# Substitutions in a nanobody modelled against a zinc ribbon protein

The target was a zinc ribbon domain-containing protein from Eubacteriales.

Target sequence: MFEKLHSTSQYKIVEETANGRRYCFYCDVSKTAVFTTGPVCADSPETELLLAWGQARSYFNGCSECGRWIRDEAYNIDEMKCIECAPNKIIPRFCTDCGSPLESGTDRCPRCGRQPGNRVAAG

Starting nanobody, numbered sequentially along the chain: EVQLVESGGGLVQAGGSLRLSCAASGSIFSRSTVGWYRQAPGKQRVVVASINRNGEAEYSNSVKGRFTISRDNAKNTVYLQMNSLKPEDTAVYYCWLLDPDSEDYWGQGTQVTVSS

A model of the two together, with the target as the first chain:
């Protein structure tokens, strides 16, 4: 059997209480927090992690190629892969002249009328 | 703003069975992880079982094989079937819901007492 999927996403313990520890699970691609569990306590660290992950797992997608756990926003559902393994077709773009966001397939900026560049605008 | 209402607790002989139910108000039940915690006298409140929105269940080692968690999204209800009960299972059992924004909600608890 293949073990493509990692056992959990990356995580941190973010609270320790009398009723147990709360785990925050992160998207493995975007590195952003996805879900924080209720308090969990078990007789071993391994069992405790499994209980915690069980509370959070449904908010993640497994990448069929690299096995990482991915939030919806970083997941290409058509390919069942993370955006690093299968990039989305639509990449956000901004007008290099006025900064307005551009719709997919536009030839000219709707605000200023100029042909946009293909760069993400700098802050 | 979620309310959780437990039922089904009581007194039962060792080796017996009980089924706990918890009905949730509002519209977030089907998108939430739900479960049961318990607190025995003089002990901390600990997770017994949870079931995520995809129906995947996790159990503490002390109840695995004896307890079964299930959910019915049409009724906004989570269940805990408790078989082969032992005196060590005596506790207040709390229904628990963890919504998609990581906010938890707790019921008021229902007493389960298992006599020898």
């Amino acid at each position: 059997m293949f073990e493509k999927l990692h056992s959990t996403s990356q995580y941190k313990i973010v609270e320790e209480t009398a009723n147990g520890r709360r785990y925050c699970f992160y998207c493995d691609v975007s590195k952003t927090a996805v879900f924080t569990t209720g308090p969990v306590c078990a007789d071993s660290p391994e069992t405790e992690l499994l209980l915690a992950w069980g509370q959070a797992r449904s908010y993640f997608n497994g990448c069929s190629e690299c096995g990482r756990w991915i939030r919806d926003e970083a997941y290409n559902i058509d390919e069942m892969k993370c955006i690093e393994c299968a990039p989305n077709k639509i990449i956000p773009r901004f007008c290099t002249d006025c900064g307005s966001p551009l719709e997919s397939g536009t030839d000219r900026c709707p605000r200023c009328g100029r042909q946009p560049g293909n760069r993400v605008a700098a802050g | 703003e979620v309310q959780l209402v437990e039922s089904g607790g009581g007194l039962v002989q060792a080796g017996g069975s009980l089924r706990l139910s918890c009905a949730a108000s509002g519209s977030i039940f089907s998108r939430s992880t739900v479960g049961w915690y318990r607190q025995a006298p003089g002990k901390q409140r600990v997770v017994v079982a949870s079931i995520n929105r995809n129906g995947e269940a996790e159990y503490s080692n002390s109840v695995k094989g004896r307890f079964t968690i299930s959910r019915d999204n049409a009724k906004n209800t989570v269940y805990l079937q408790m078989n082969s009960l032992k005196p060590e299972d005596t506790a207040v059992y709390y229904c628990w819901l963890l919504d998609p924004d990581s906010e938890d909600y707790w019921g008021q608890g229902t007493q389960v007492t298992v006599s020898s």

All structures and effects described here were computed, and none was confirmed by experiment.

## The CDRs and their partners on the target's helix and strands

The first variant carried E56V in CDR2, where the binder's glutamate formed a salt bridge with R57 on a target helix. The result was a large predicted loss, so the starting design remained the baseline, the best design so far. Valine made no steady target contact, and binder V47 lost its packing against target V40. Removing the charge that paired with the arginine was the likely cause in this setting.

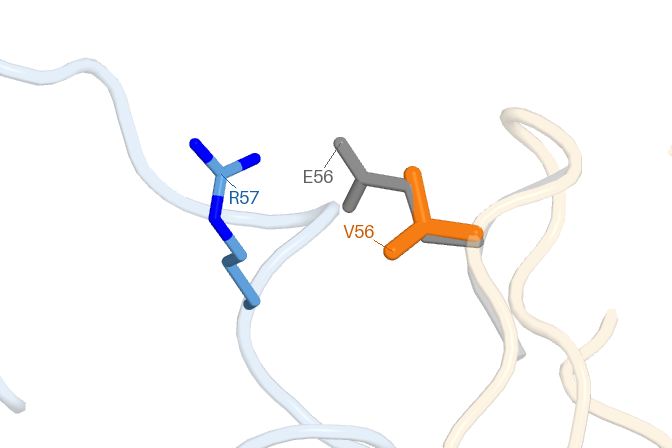
E56V beside target R57, with the old side chain in gray, the new one in orange and target residues in blue. Throughout, dashed lines are the polar contacts of just the one model drawn; the text counts only contacts that most of the models share.

P100F replaced a CDR3 proline that only grazed target F35 and Y59. It gave a predicted loss and was dropped. The phenylalanine did pack against target Y59, so the contacts did not explain the outcome. Proline restricts the backbone and may have helped to shape the loop.

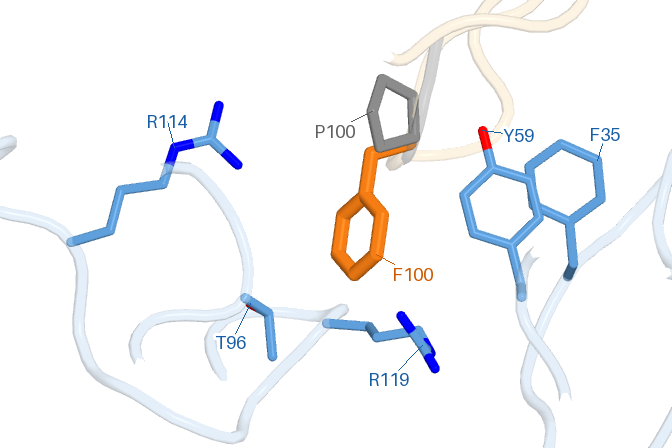
P100F with target residues including F35 and Y59, the old binder laid onto the new pose.

In T33S/L98H, the CDR1 threonine had packed against target Q55 and hydrogen-bonded to its backbone, while the CDR3 leucine had rested on target F35 and T37. A predicted loss followed. Serine kept the packing but not the hydrogen bond. Histidine added contact with target G38 and bonded to the backbone of target T36, while binder S102 lost its hold on that residue. The new contacts apparently did not repay the lost ones, though either substitution could have been responsible.

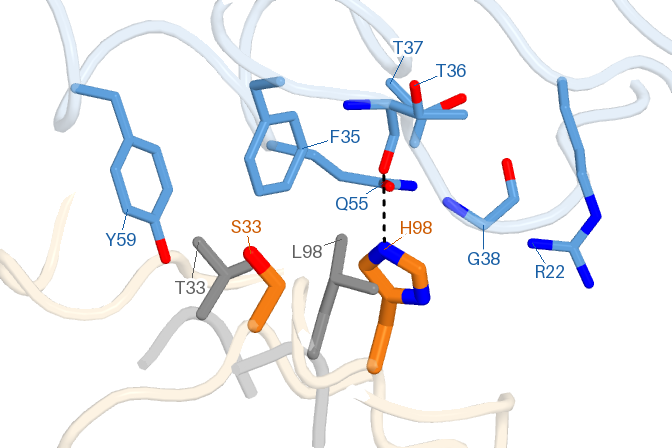
T33S/L98H among target residues including F35, T36, T37 and Q55.

S50D/E56A changed two CDR2 residues, a serine at the edge of target Q55 and the glutamate paired with target R57. The predicted loss was large, and the complex could not be modelled with confidence. Alanine could not form the salt bridge, and aspartate may have brought an unpaired charge close to the helix, but the two effects were not separable.

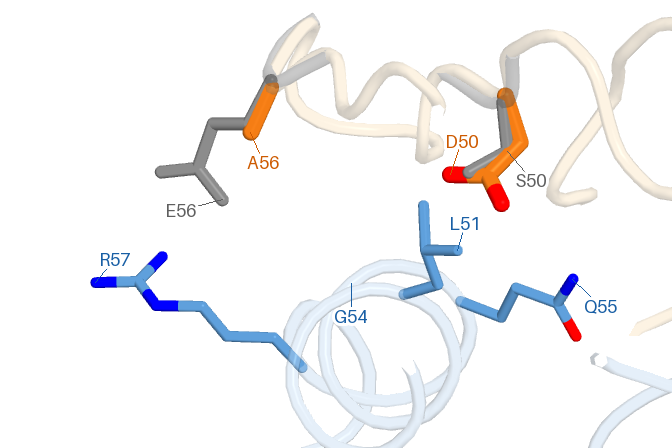
S50D/E56A near target L51, G54, Q55 and R57, the variant laid onto the earlier design's pose.

D104W altered the CDR3 aspartate that formed a salt bridge with R22 on a target strand. This single substitution produced a large predicted loss and left the binder's placement uncertain. Tryptophan is neutral and much bulkier, so lost charge pairing and crowding were both plausible causes.

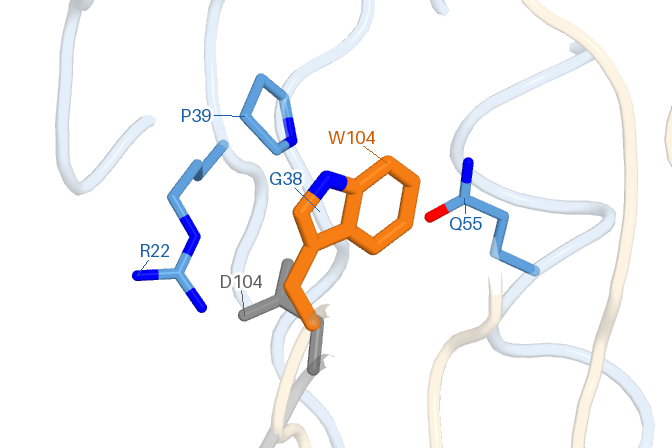
D104W with target R22, G38, P39 and Q55.

R31W/N52L involved a CDR1 arginine whose backbone hydrogen-bonded to target Y59 and a CDR2 asparagine that lay against target S58. The pair incurred a large predicted loss. No reliable binding arrangement emerged, so contacts offered no explanation. Both substitutions exchanged polar side chains for hydrophobic ones, which may have been ill suited to this end of the helix.

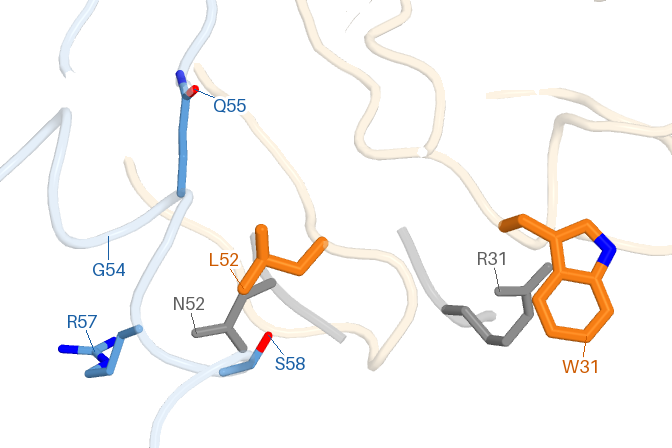
R31W/N52L with target G54, Q55, R57 and S58.

L98F/D99M changed the CDR3 leucine resting on target F35 and T37 and the adjacent aspartate, which only brushed target F35 and Y59. A large predicted loss resulted. Phenylalanine kept only the contact with target F35, and methionine stayed peripheral. Binder V47, R53 and S102 each lost a contact as well, suggesting that the altered loop disturbed the wider fit.

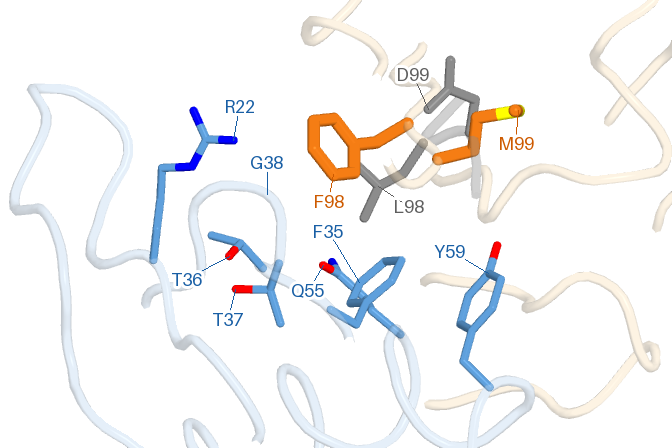
L98F/D99M among target residues including F35, T36, T37 and Y59.

T33A/P100F combined removal of the threonine bonded to target Q55 with replacement of the proline near target F35 and Y59. Here the predicted loss was large, exceeding that of P100F alone. Neither new side chain made more than glancing contact. The comparison suggested an added cost from T33A, which removed the hydroxyl and most of the packing against target Q55.

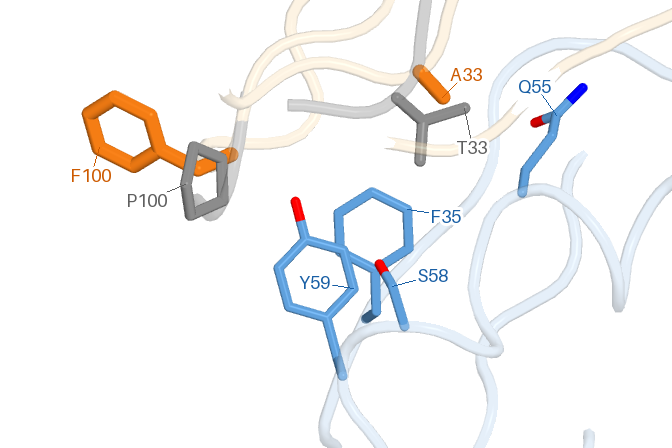
T33A/P100F with target F35, Q55, S58 and Y59.

In R53K/D104S, the CDR2 arginine had packed against target S58 and Y59 and bonded to the backbone of the former, and the aspartate had paired with target R22. The variant showed a large predicted loss, with no dependable model of the complex. Lysine preserved a positive charge whereas serine removed a negative one, making the missing salt bridge the likelier cause. Because serine is small, crowding alone seemed unlikely to explain both variants at position 104.

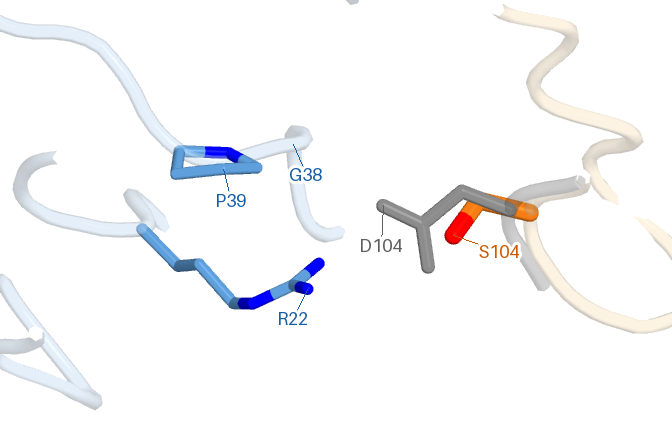
D104S near target R22, G38 and P39, the variant laid onto the earlier design's pose.

S32G/R53N replaced a CDR1 serine with no steady target contact and the arginine lying against target S58 and Y59. This was a large predicted loss, and the starting design was still the baseline. Glycine made no lasting contact, and asparagine hydrogen-bonded to target S58 without packing on either residue. The shorter side chain may have lacked reach, although glycine could also have loosened CDR1.

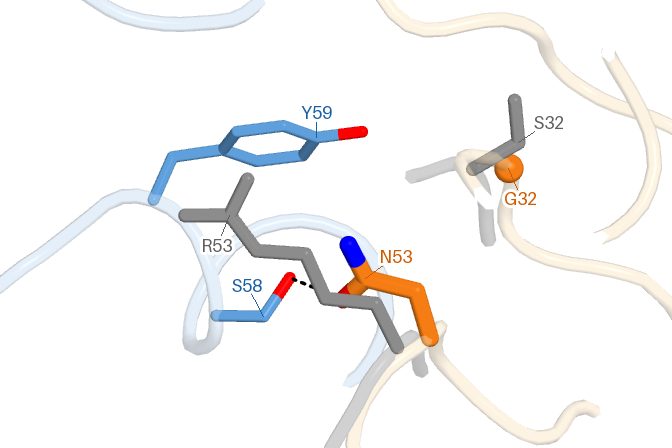
S32G/R53N with target S58 and Y59.

## The helix face and the strand beneath CDR3

E58V changed a CDR2 glutamate that packed against target G54. It brought a predicted gain and became the baseline. Valine kept that contact and added one with target L51. A glycine beside a leucine presents a shallow, nonpolar patch on a helix, which probably suited a compact hydrophobic side chain better than a carboxylate.

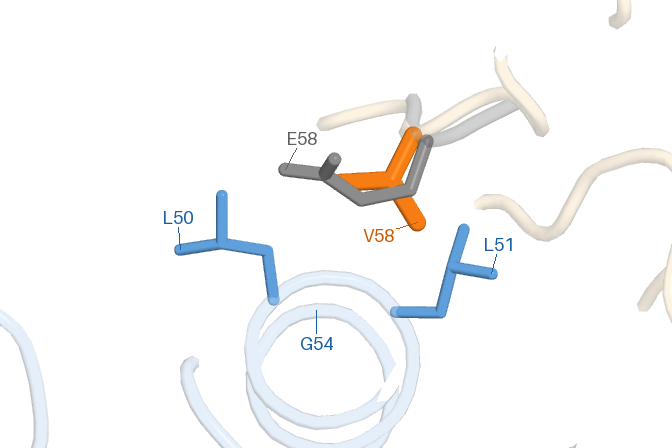
E58V with target L50, L51 and G54.

N52Y/L98Y placed tyrosines where the binder's asparagine had touched target S58 and its leucine had touched target F35 and T37. The outcome was a large predicted loss. Binder Y52 bonded to the backbone of target L51 and packed against target G54 and Q55, while binder Y98 bonded to the backbone of target T36 and lay on target T37 and G38. However, binder T33 and Y37 lost their hydrogen bonds to target Q55, and Y37 its packing on target P39. The rings seemed to have won contacts at the expense of more central ones.

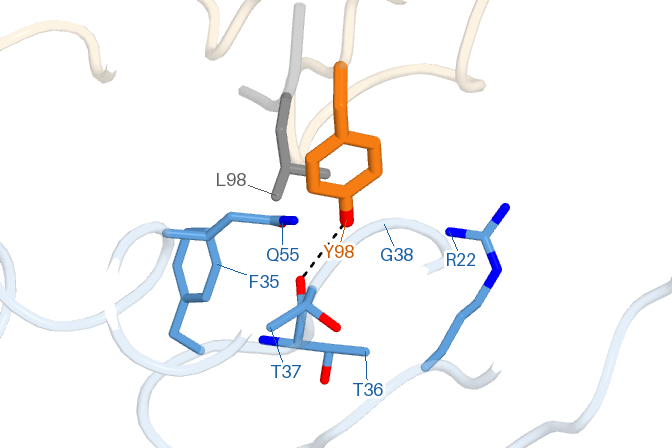
L98Y among target residues including F35, T36, T37 and G38.

Y59F/L98G changed the binder's own Y59, a CDR2 residue in faint contact with target L51, and the leucine on target F35 and T37. A large predicted gain made this variant the new baseline. Neither new residue did more than skim the target. Elsewhere, the backbones of binder T33 and R45 gained hydrogen bonds to target Y59 and N19, respectively, and binder P100 settled against target F35. Binder N61 and S102 gave up their bonds to target T47 and T36. Removing the leucine side chain may have let the binder seat more closely, but a contribution from Y59F could not be excluded.

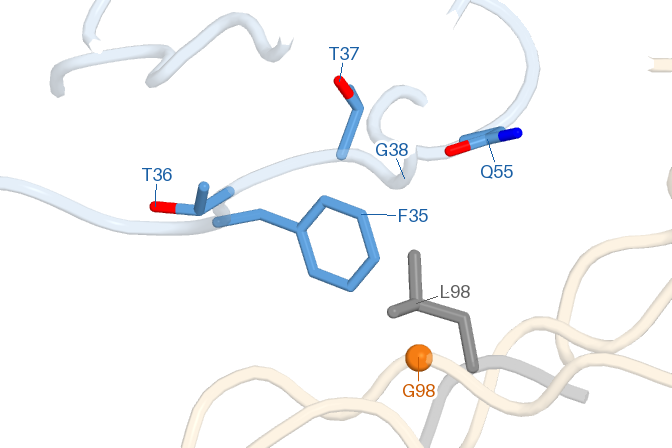
L98G with target F35, T36, T37, G38 and Q55.

## The end of the helix around target Q55 and Y59

R53K was then tested alone, in a baseline where the arginine bonded to the backbone of target S58 and packed against target Y59. The prediction was essentially unchanged, and arginine was retained. Lysine kept both contacts and also packed on target S58, so either long, basic side chain appeared adequate. This pointed further to D104S as the cause of the earlier paired loss, although the baselines differed.

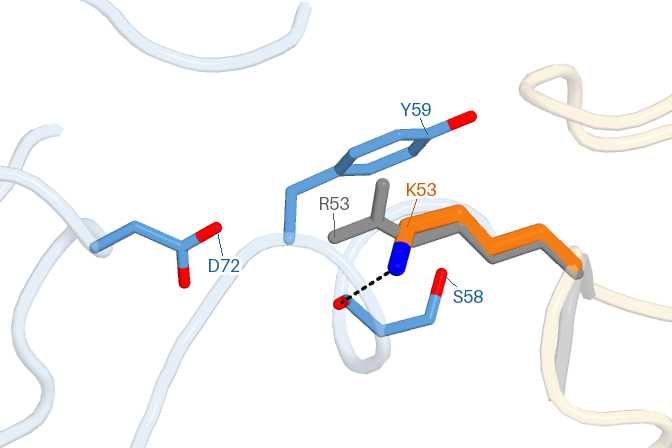
R53K with target S58, Y59 and D72.

S32H/D101G changed a CDR1 serine that now grazed target Y59 and a CDR3 aspartate with no steady partner. It registered a predicted loss. Histidine stayed marginal, glycine only brushed target R111, and binder E56 regained its salt bridge with target R57. These contacts did not account for the result, which may have reflected loop conformation.

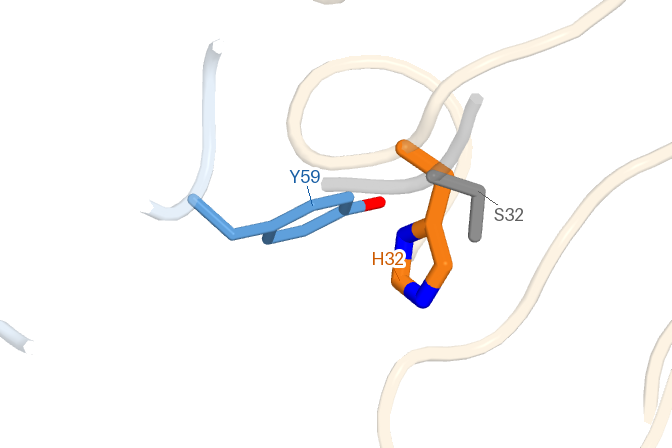
S32H beside target Y59.

N52T replaced the CDR2 asparagine resting on target S58. There was no appreciable predicted gain or loss, and the baseline stood. Threonine preserved the contact, although binder V58 no longer packed on target L51. A small polar residue seemed sufficient here, whereas leucine and tyrosine had appeared only in pairs with large predicted losses.

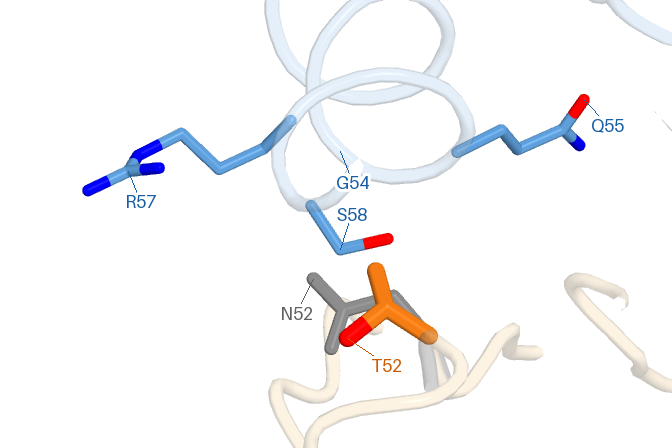
N52T with target G54, Q55, R57 and S58.

In T33A/E56Q, the threonine had engaged target Q55 through its side chain and target Y59 through its backbone, while the glutamate only lightly touched target R57 in this baseline. The pair led to a predicted loss. Alanine retained just the backbone bond, and glutamine hydrogen-bonded to target R57. The lost grip on target Q55 was a likely cause, consistent with earlier variants at position 33, but the removed charge may also have mattered.

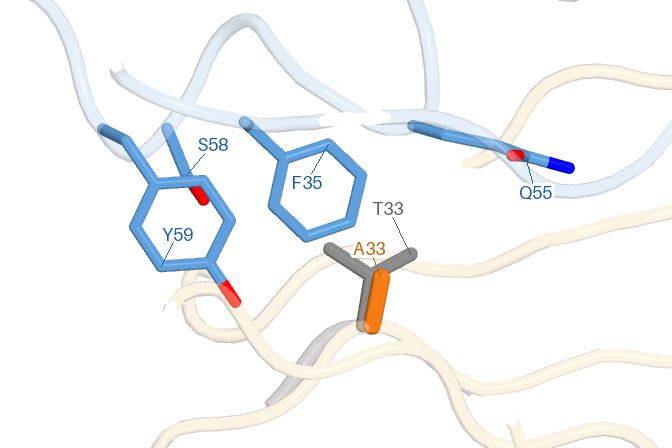
T33A with target F35, Q55, S58 and Y59.

T33Y/G98A enlarged both the threonine bonded to target Q55 and the glycine lying near target F35 and Y59. The predicted loss was large. Tyrosine packed against target F35, Q55 and Y59 but lacked the hydrogen bond to Q55, and alanine packed on target F35. Binder D101 gained a salt bridge with target R71, yet binder V58 lost contact with target L51 and G54. Added bulk at either position may have lifted CDR2 from the helix.

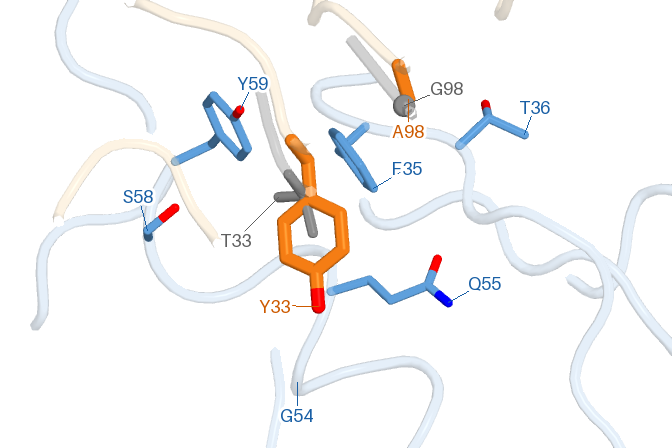
T33Y/G98A among target residues including F35, G54, Q55 and Y59.

## Interface requirements

The best design carried E58V/Y59F/L98G. It showed a large predicted gain over the starting nanobody, and its interface was modelled with confidence.

Final sequence: EVQLVESGGGLVQAGGSLRLSCAASGSIFSRSTVGWYRQAPGKQRVVVASINRNGEAVFSNSVKGRFTISRDNAKNTVYLQMNSLKPEDTAVYYCWLGDPDSEDYWGQGTQVTVSS

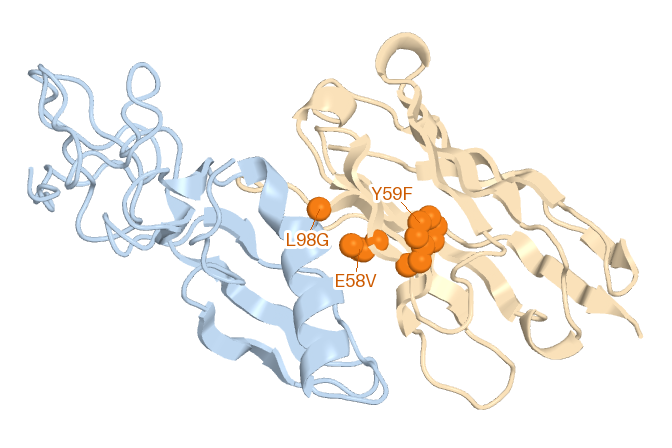
The whole final complex, with the target in pale blue, the binder in pale orange and side chains that differ from the start as orange spheres.

On the target helix, the predictions favored a compact hydrophobic residue at binder position 58 over target L51 and G54, and threonine at 33 to bond and pack with target Q55. Near target S58 and Y59, they favored a small polar residue at binder position 52 and arginine or lysine at 53. Binder E56 was worth keeping, although its salt bridge with target R57 was not steady in the final model.

On the target strands, the predictions favored aspartate at binder position 104 opposite target R22 and proline at 100 against target F35. Glycine at binder position 98 was favored together with phenylalanine at 59, their separate contributions being unresolved. The binder's framework residues Y37, R45, V47 and W106 met the target loops at N19, P39 and V40, and binder Y37 and W96 also engaged target Q55, but none of these was varied.

The predictions argued against neutralizing binder D104 or E56 and against adding bulk in the CDRs. Every variant that put an aromatic ring at binder position 31, 32, 33, 52, 98, 100 or 104 gave a predicted loss, though most carried a second substitution. Additional contacts were a poor guide when they displaced the hydrogen bonds and packing already holding the helix.